# Minibinder substitutions against octopus Cystatin-B-like

The target is the Cystatin-B-like protein of octopus, or possibly one domain of it.

Target sequence: MPLCGGLSDKKDITDEVKNLCDELKQKMEEKLGKKFKEFEALHFKQQLVSGMNYFVKIHVGSEECVHARIYQPFSDGVELTSIKGSMACADEIEYF

Starting binder: MKRREKRRKIYKKINKNIVEMVEDTKEFRDYLKRLDEEELREELREYFEQVFKYFVKDPDERRELAEEIEKEAKRFAKFLKKVLKKNQ

The two are predicted to dock like this:
Amino acid sequence: MPLCGGLSDKKDITDEVKNLCDELKQKMEEKLGKKFKEFEALHFKQQLVSGMNYFVKIHVGSEECVHARIYQPFSDGVELTSIKGSMACADEIEYF
Amino acid sequence: MKRREKRRKIYKKINKNIVEMVEDTKEFRDYLKRLDEEELREELREYFEQVFKYFVKDPDERRELAEEIEKEAKRFAKFLKKVLKKNQ
Repeated sequence: MPLCGGLSDKKDITDEVKNLCDELKQKMEEKLGKKFKEFEALHFKQQLVSGMNYFVKIHVGSEECVHARIYQPFSDGVELTSIKGSMACADEIEYF
Repeated sequence: MKRREKRRKIYKKINKNIVEMVEDTKEFRDYLKRLDEEELREELREYFEQVFKYFVKDPDERRELAEEIEKEAKRFAKFLKKVLKKNQ
């Protein structure tokens, strides 16, 4: 599909994306088997699909970040597609 | 009636998402800038079709949809060319 692109440039966090992360926080903790001491979404990249994919860098404590892949369809709902734990906060967001 | 209103909401969401990608993604913006208006209309038509095949299964509704998609793709292609000119 020609309009499906690669990842966007880095975007500063918005309230909309922050709210998606907050909604999915518990699922992120379940997948990683731990509770986050902090939870602050920093920035993200997005990808046009049949909806939108968000790749979000989230600070979760000390020098630790996680990268979450979130799918928002055109219908209602939002899904946590996958998560990369134990990232350095300097690690650049890459497709996964 | 309710089906058309649901589709109008989806078109609005699609258009918003595409504009965001144009604003936020150099590669996507540069690709679209290379297309003339007719090429852009065809790209949008294909995208709308792929999106709506998940929501529209009834054969009669799919025939209605084909004409609607053509109209919307034409309309949005014009609008998007203006947006692309502003985003040098």

All structures and changes in binding described here come from computation, not measurement.

## 1. Met21→Phe

Met21, in the binder's first helix, lies against target Gln46, Gln47, Leu48 and Met52. With Met21→Phe, predicted binding drops steeply, and the starting design remains the incumbent. The candidate cannot be placed reliably on the target. A rigid ring probably fits poorly where flexible methionine can follow the surface.

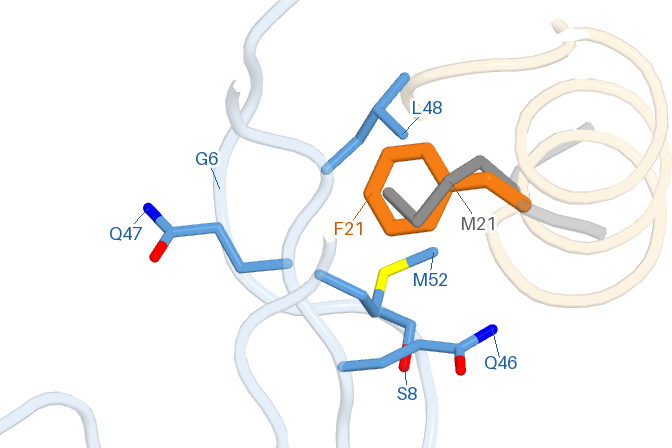
Met21→Phe near target Gln46, Gln47, Leu48 and Met52, with the old side chain gray, the new one orange and target residues blue. Each close-up shows one of several predicted models, with close polar atoms joined by dashes; some don't hold up in repeat predictions, and the text doesn't count them.

## 2. Thr25→Asn

Thr25, in the loop after the binder's first helix, touches target Ser8. Judged against the incumbent, the Thr25→Asn candidate has a looser predicted hold. Asparagine keeps that contact and adds hydrogen bonds to the backbone of target Gly6 and Leu7. These may not repay the cost of fitting a longer polar group and stripping away its water.

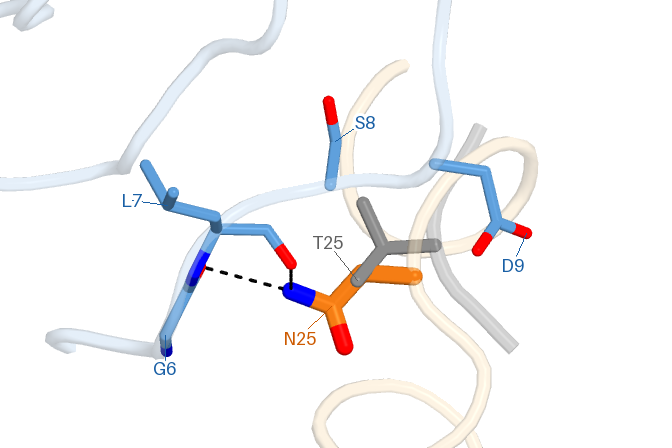
Thr25→Asn beside target Gly6, Leu7, Ser8 and Asp9.

## 3. Glu46→Tyr and Phe55→Ile

In the binder's third helix, Glu46 grazes target Pro2 and Phe55 rests against target Ser75. Introducing Glu46→Tyr and Phe55→Ile gives essentially no shift in computed binding, and the incumbent stays. Tyr46 engages Pro2 more fully, while Ile55 only brushes target Phe74 and Ser75. The gain and loss may cancel, or both may matter little.

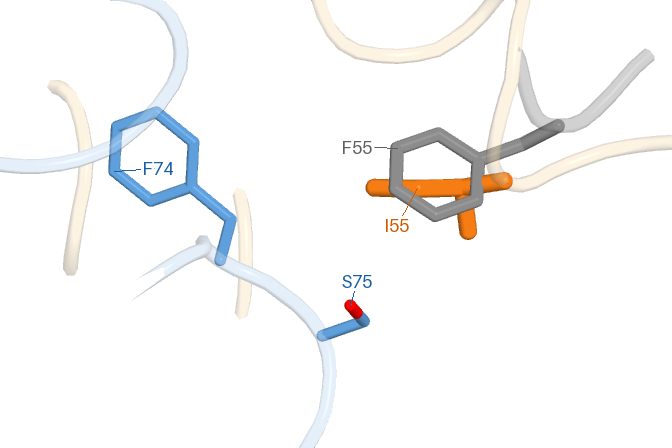
Phe55→Ile near target Phe74 and Ser75.

## 4. Asp24→Asn and Glu43→Tyr

Binder Asp24, ending the first helix, forms a salt bridge with target Lys11, a hydrogen bond to Gln46 and a backbone hydrogen bond with Asp9. Binder Glu43, in the third helix, contacts target Pro2 and Leu3. The Asp24→Asn, Glu43→Tyr candidate is expected to bind less avidly than the incumbent.

Neutral Asn24 keeps the hydrogen bonds but loses the salt bridge. Tyr43 touches only Leu3, and binder Phe28 leaves target Leu48. Either substitution could be responsible.

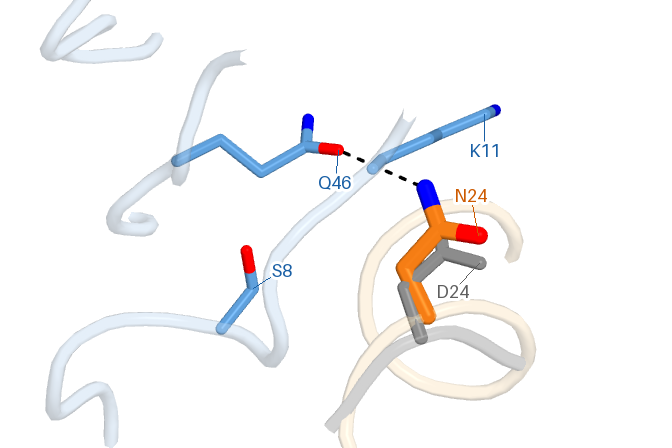
Asp24→Asn near target Ser8, Lys11 and Gln46.

## 5. Asn17→Gly and Leu44→Ile

Asn17, in the binder's first helix, contacts target Met52, and Leu44, in the third, just reaches target Leu3. With Asn17→Gly and Leu44→Ile, modelled binding holds steady, and neither is kept. Gly17 only skims target Leu48 and Met52, and Ile44 remains marginal, suggesting that the asparagine side chain contributes little.

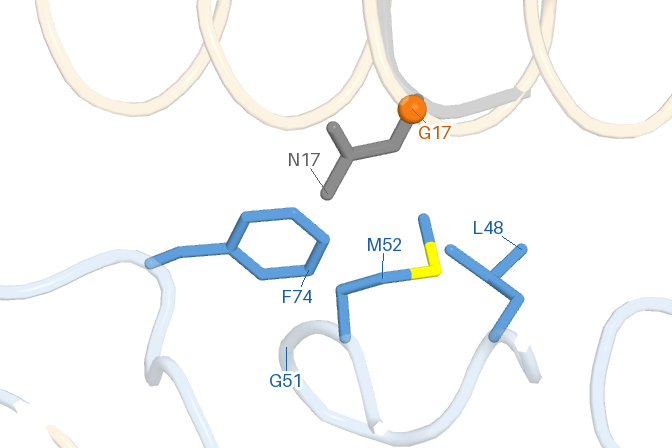
Asn17→Gly near target Leu48, Gly51, Met52 and Phe74.

## 6. Asn17→Tyr and Glu20→Ser

Binder Asn17 touches target Met52, while Glu20, a helical turn along, grazes target Gln46 and Met52. The predicted hold of the Asn17→Tyr, Glu20→Ser candidate is neither firmer nor looser, so the incumbent stands. Tyr17 contacts target Met52 and Phe74 and hydrogen-bonds to Gln72, and Ser20 hydrogen-bonds to target Lys11 and Gln46. The contacts do not explain the lack of gain.

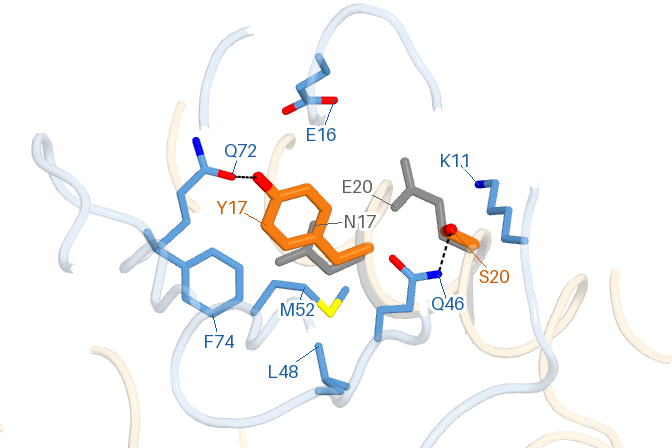
Asn17→Tyr and Glu20→Ser near target Lys11, Gln46, Met52, Gln72 and Phe74.

## 7. Glu20→Ser and Phe55→Ile

Binder Glu20 lightly touches target Gln46 and Met52, and binder Phe55 meets target Ser75. Introducing Glu20→Ser with Phe55→Ile improves predicted binding, and this candidate becomes the incumbent.

Ser20 hydrogen-bonds to Gln46, while Ile55 only brushes target Phe74. A short hydroxyl side chain plausibly suits the Gln46 amide better than a long, mobile glutamate. However, each substitution has already appeared in a neutral pair, so neither earns the credit alone.

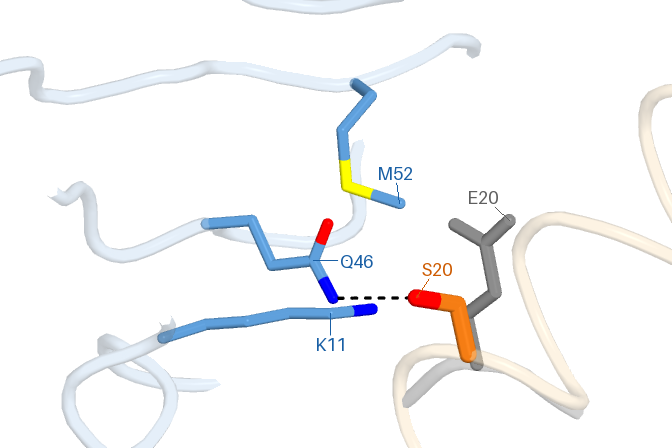
Glu20→Ser near target Lys11, Gln46 and Met52.

## 8. Tyr47→Leu and Val51→Met

In the binder's third helix, Tyr47 contacts target Leu3, Leu48, Val49 and Phe74 and hydrogen-bonds to the Val49 backbone. Binder Val51 sits against target Ser50 and Phe74. The Tyr47→Leu, Val51→Met candidate is predicted to bind far less avidly than the incumbent.

No dependable bound arrangement emerges. Leucine lacks tyrosine's broad ring and hydroxyl, and methionine may crowd valine's place; either could upset this largely nonpolar patch.

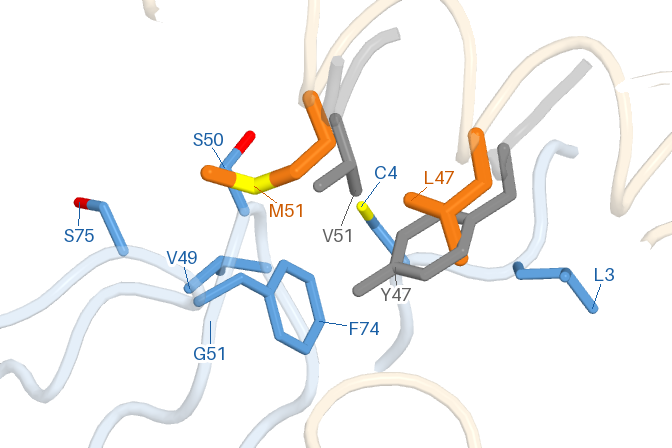
Tyr47→Leu and Val51→Met near target Leu3, Val49, Ser50 and Phe74.

## 9. Met21→Phe and Tyr31→Pro

Binder Met21 covers target Gln46, Gln47, Leu48 and Met52, and Tyr31, in the second helix, grazes target Pro2. With Met21→Phe and Tyr31→Pro, computed binding falls sharply, and the binder's position becomes uncertain. Proline can disrupt a helix, but Phe21 alone already produces a large predicted loss.

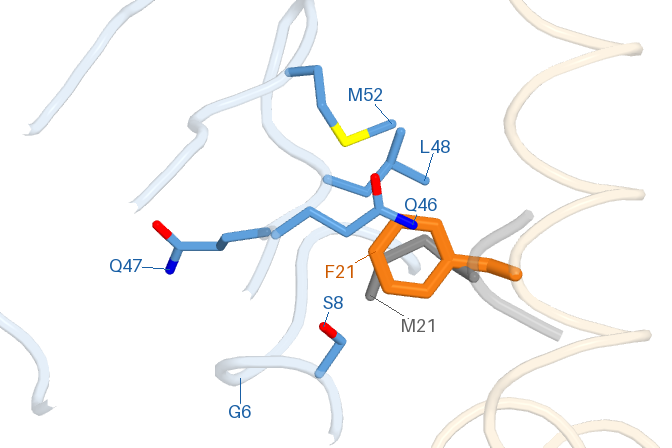
Met21→Phe near target Gln46, Gln47, Leu48 and Met52.

## 10. Lys13→Met and Thr25→Arg

Lys13, in the binder's first helix, lies against target Phe74, and binder Thr25 against target Ser8. Relative to the incumbent, the Lys13→Met, Thr25→Arg candidate has a looser modelled hold.

Met13 retains Phe74, and Arg25 touches target Gly6 as well as Ser8. Binder Met21 gains Ser8 but loses target Gln47. A longer side chain at position 25 may again be unfavorable, although Met13 could contribute.

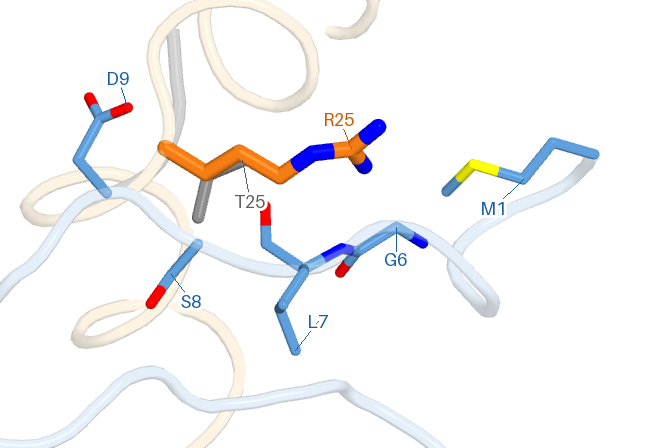
Thr25→Arg near target Gly6, Leu7, Ser8 and Asp9.

## 11. Lys26→Glu

Lys26, opening the binder's second helix, makes slight contact with target Asp9. Introducing Lys26→Glu leaves predicted binding about the same, and it is not adopted. Glu26 is equally peripheral. Tolerance of this charge reversal suggests that the side chain points mainly into solvent.

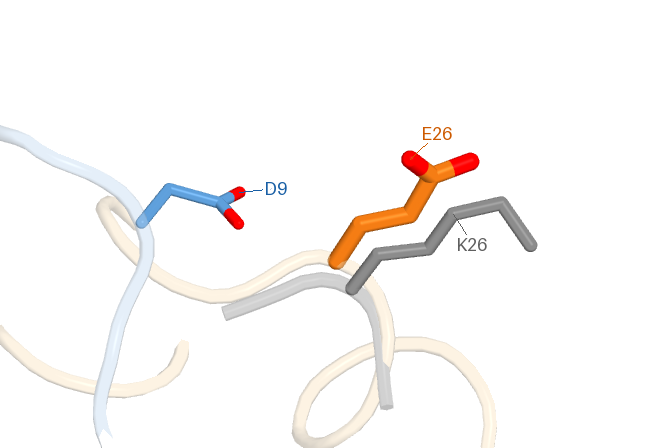
Lys26→Glu near target Asp9.

## 12. Thr25→Ser

Binder Thr25 still rests against target Ser8. The Thr25→Ser candidate is expected to bind more avidly than the incumbent, and replaces it.

Ser25 keeps the Ser8 contact, which binder Met21 now shares. Binder Lys26 gains a backbone hydrogen bond to target Asp9, and binder Lys13 bonds to the backbone of target Phe74. Removing a methyl group may let the loop settle closer, consistent with the poorer predictions for candidates carrying asparagine or arginine here.

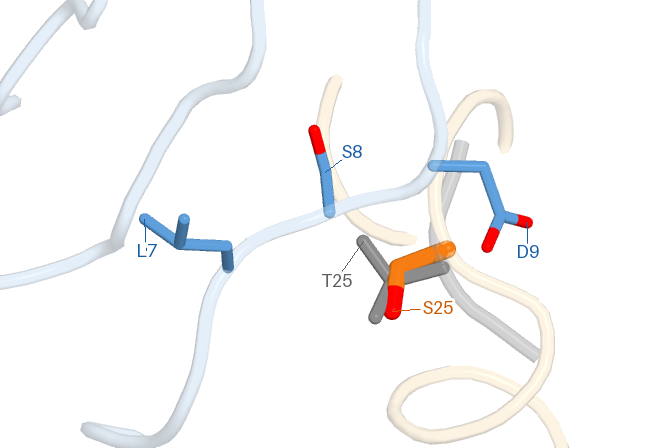
Thr25→Ser beside target Leu7, Ser8 and Asp9.

## 13. Met21→Tyr and Glu43→Ile

Binder Met21 now touches target Ser8, Gln46, Leu48 and Met52, and binder Glu43 touches target Leu3. With Met21→Tyr and Glu43→Ile, modelled binding drops far below the incumbent's.

Ile43 keeps Leu3. Tyr21 leaves Met52, reaches target Gly5 and Gln47, and hydrogen-bonds to the Gly6 backbone. Elsewhere, binder Ile10, Lys26 and Phe28 lose their links to target Phe74, Asp9 and Leu48, respectively. The ring probably displaces the binder, in keeping with the phenylalanine result, though Ile43 is not tested separately.

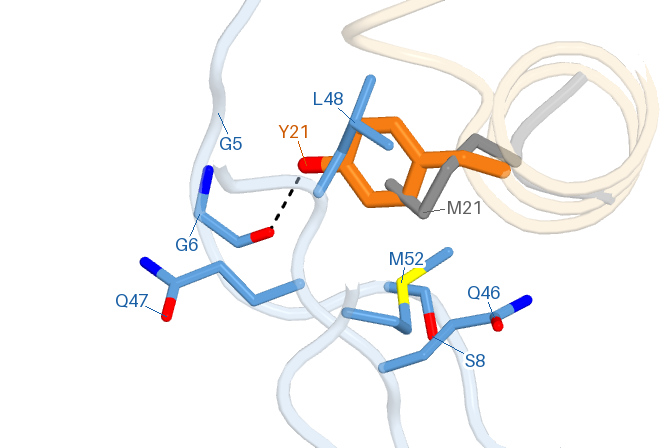
Met21→Tyr near target Gly5, Gly6, Ser8, Gln46, Leu48 and Met52.

## 14. Asp24→His and Tyr47→Asn

Binder Asp24 bonds with target Asp9, Lys11 and Gln46, while binder Tyr47 spans target Leu3, Cys4, Leu48, Val49 and Phe74. Against the incumbent, the Asp24→His, Tyr47→Asn candidate has a much looser predicted hold.

His24 loses the salt bridge and the Gln46 bond. Asn47 touches only target Pro2 and Leu3, bonding to the Leu3 backbone instead of that of Val49. Binder Ile10, Lys26 and Glu43 also lose contacts, while Asn17 and Gln50 gain them. A small amide seems unable to replace the ring's nonpolar surface, although His24 may share the blame.

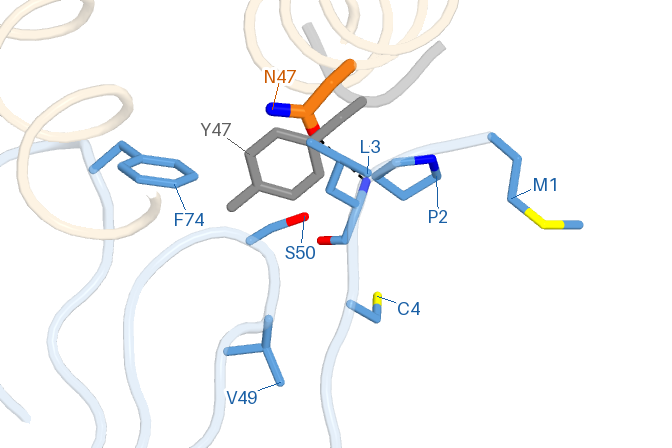
Tyr47→Asn near target Pro2, Leu3, Cys4, Val49 and Phe74.

## 15. Ile18→Met

Ile18, in the binder's first helix, just reaches target Leu3 and Leu48. Introducing Ile18→Met brings no appreciable shift in computed binding, and the incumbent stays. Met18 meets Leu48 more fully, perhaps adding little because binder Met21, Phe28 and Tyr47 already surround it.

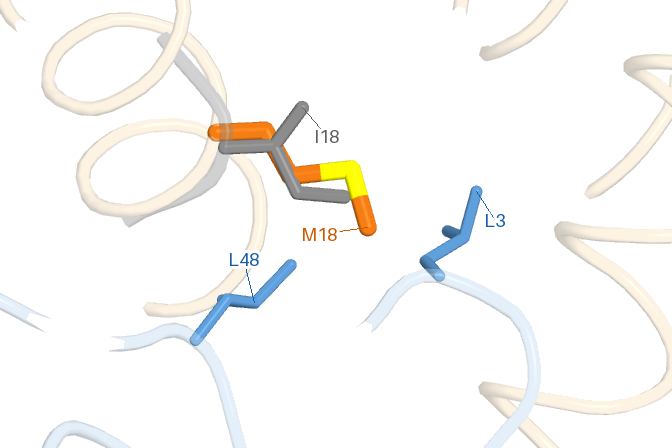
Ile18→Met near target Leu3 and Leu48.

## 16. Asn17→Ala and Asp24→Gly

Binder Asn17 contacts target Met52, and binder Asp24 retains its bonds with target Asp9, Lys11 and Gln46. The Asn17→Ala, Asp24→Gly candidate is predicted to bind more avidly, and becomes the incumbent.

Ala17 meets target Phe74, which binder Ile10 releases. Gly24 keeps only the backbone bond with Asp9, and binder Ser20 picks up a hydrogen bond to Lys11. The salt bridge is therefore dispensable in this setting. Alanine favors helices and glycine often suits their ends, but the two effects cannot be separated.

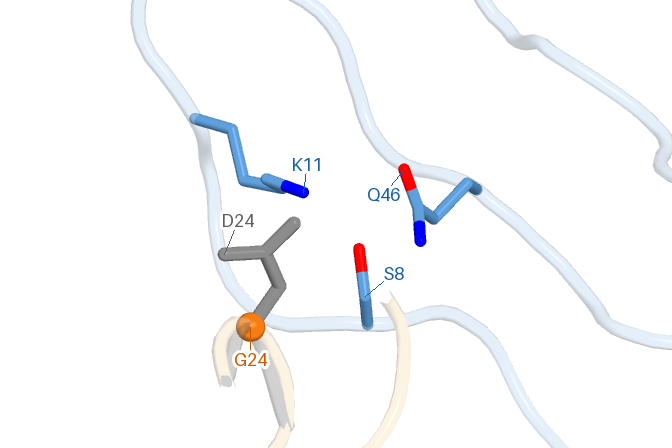
Asp24→Gly near target Ser8, Lys11 and Gln46.

## 17. Tyr31→Ala and Val56→Leu

Binder Tyr31 now lies against target Pro2, while Val56, in a binder loop, has no persistent target contact. With Tyr31→Ala and Val56→Leu, predicted binding holds steady, and neither is kept.

Ala31 only grazes Pro2, and Leu56 stays clear of the target. Binder Leu32 gains target Pro2 and Leu3, binder Tyr54 gains target Ser50, and Met21 loses target Gln47. The new contacts may compensate for the missing ring.

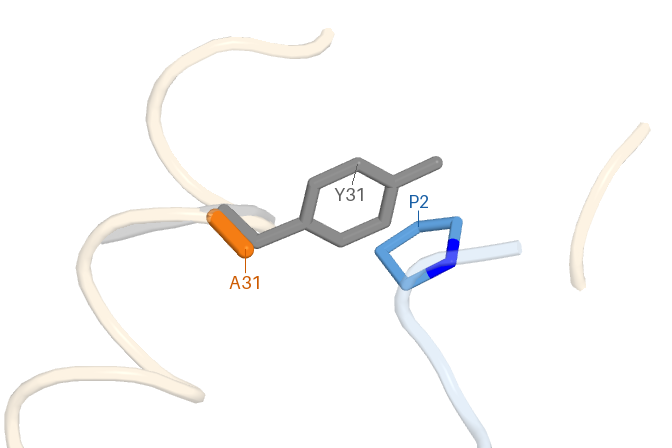
Tyr31→Ala near target Pro2.

## 18. Tyr31→Phe and Glu43→Tyr

Binder Tyr31 touches target Pro2, and binder Glu43 touches both Pro2 and Leu3. Judged against the incumbent, the Tyr31→Phe, Glu43→Tyr candidate has a looser computed hold.

Phe31 makes no lasting contact, and Tyr43 hydrogen-bonds to the Pro2 backbone but leaves Leu3. Binder Met21, Phe28 and Tyr47 lose target Ser8, Leu3 and Cys4, respectively. Tyr43 also appears in candidate 4, so its bulk may disturb the target's N-terminal segment, though it is never tested alone.

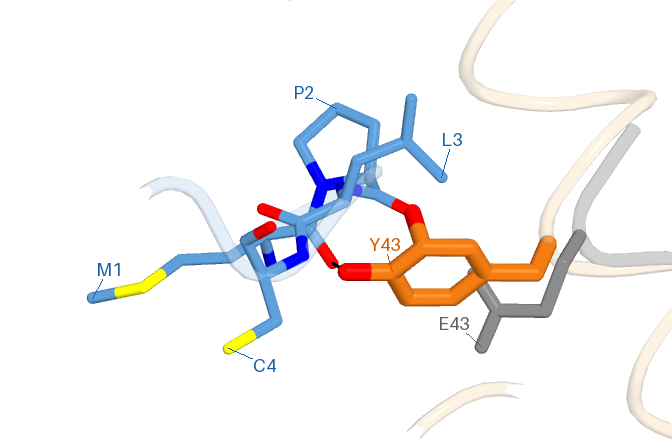
Glu43→Tyr near target Met1, Pro2, Leu3 and Cys4.

## Final design and the target's preferences

The best design is candidate 16, carrying Asn17→Ala, Glu20→Ser, Asp24→Gly, Thr25→Ser and Phe55→Ile. Its interface is modelled with confidence, and its predicted binding is far better than that of the starting design.

Final binder: MKRREKRRKIYKKINKAIVSMVEGSKEFRDYLKRLDEEELREELREYFEQVFKYIVKDPDERRELAEEIEKEAKRFAKFLKKVLKKNQ

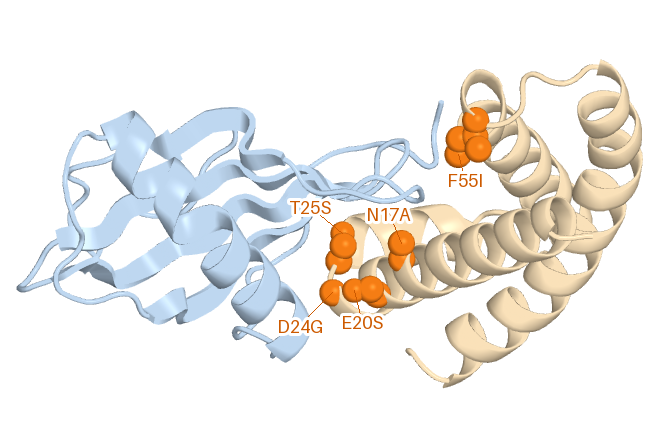
The final complex, with the target pale blue, the binder pale orange and side chains that differ from the start as orange spheres.

The predictions favor a nonpolar center built on flexible binder Met21, against target Gln46 to Leu48 and Met52, and aromatic binder Tyr47, which spans target Leu3, Leu48, Val49 and Phe74 and bonds to the Val49 backbone. Binder Phe28 and Glu43 flank target Leu3, while Lys13, Ile14, Ala17 and Val51 surround target Phe74. Binder Lys16 forms a salt bridge with target Glu16, though its importance is untested.

Near target Ser8, Asp9, Lys11 and Gln46, the predictions favor small binder residues: serine at 20 and 25 and glycine at 24, allowing hydroxyl and backbone hydrogen bonds. Only Ser25 is supported by a single substitution.

They disfavor aromatic rings at binder position 21 and longer side chains at 25, and, on evidence from pairs, tyrosine at 43 or loss of Tyr47. Extra contacts at the margins do not by themselves improve predicted binding.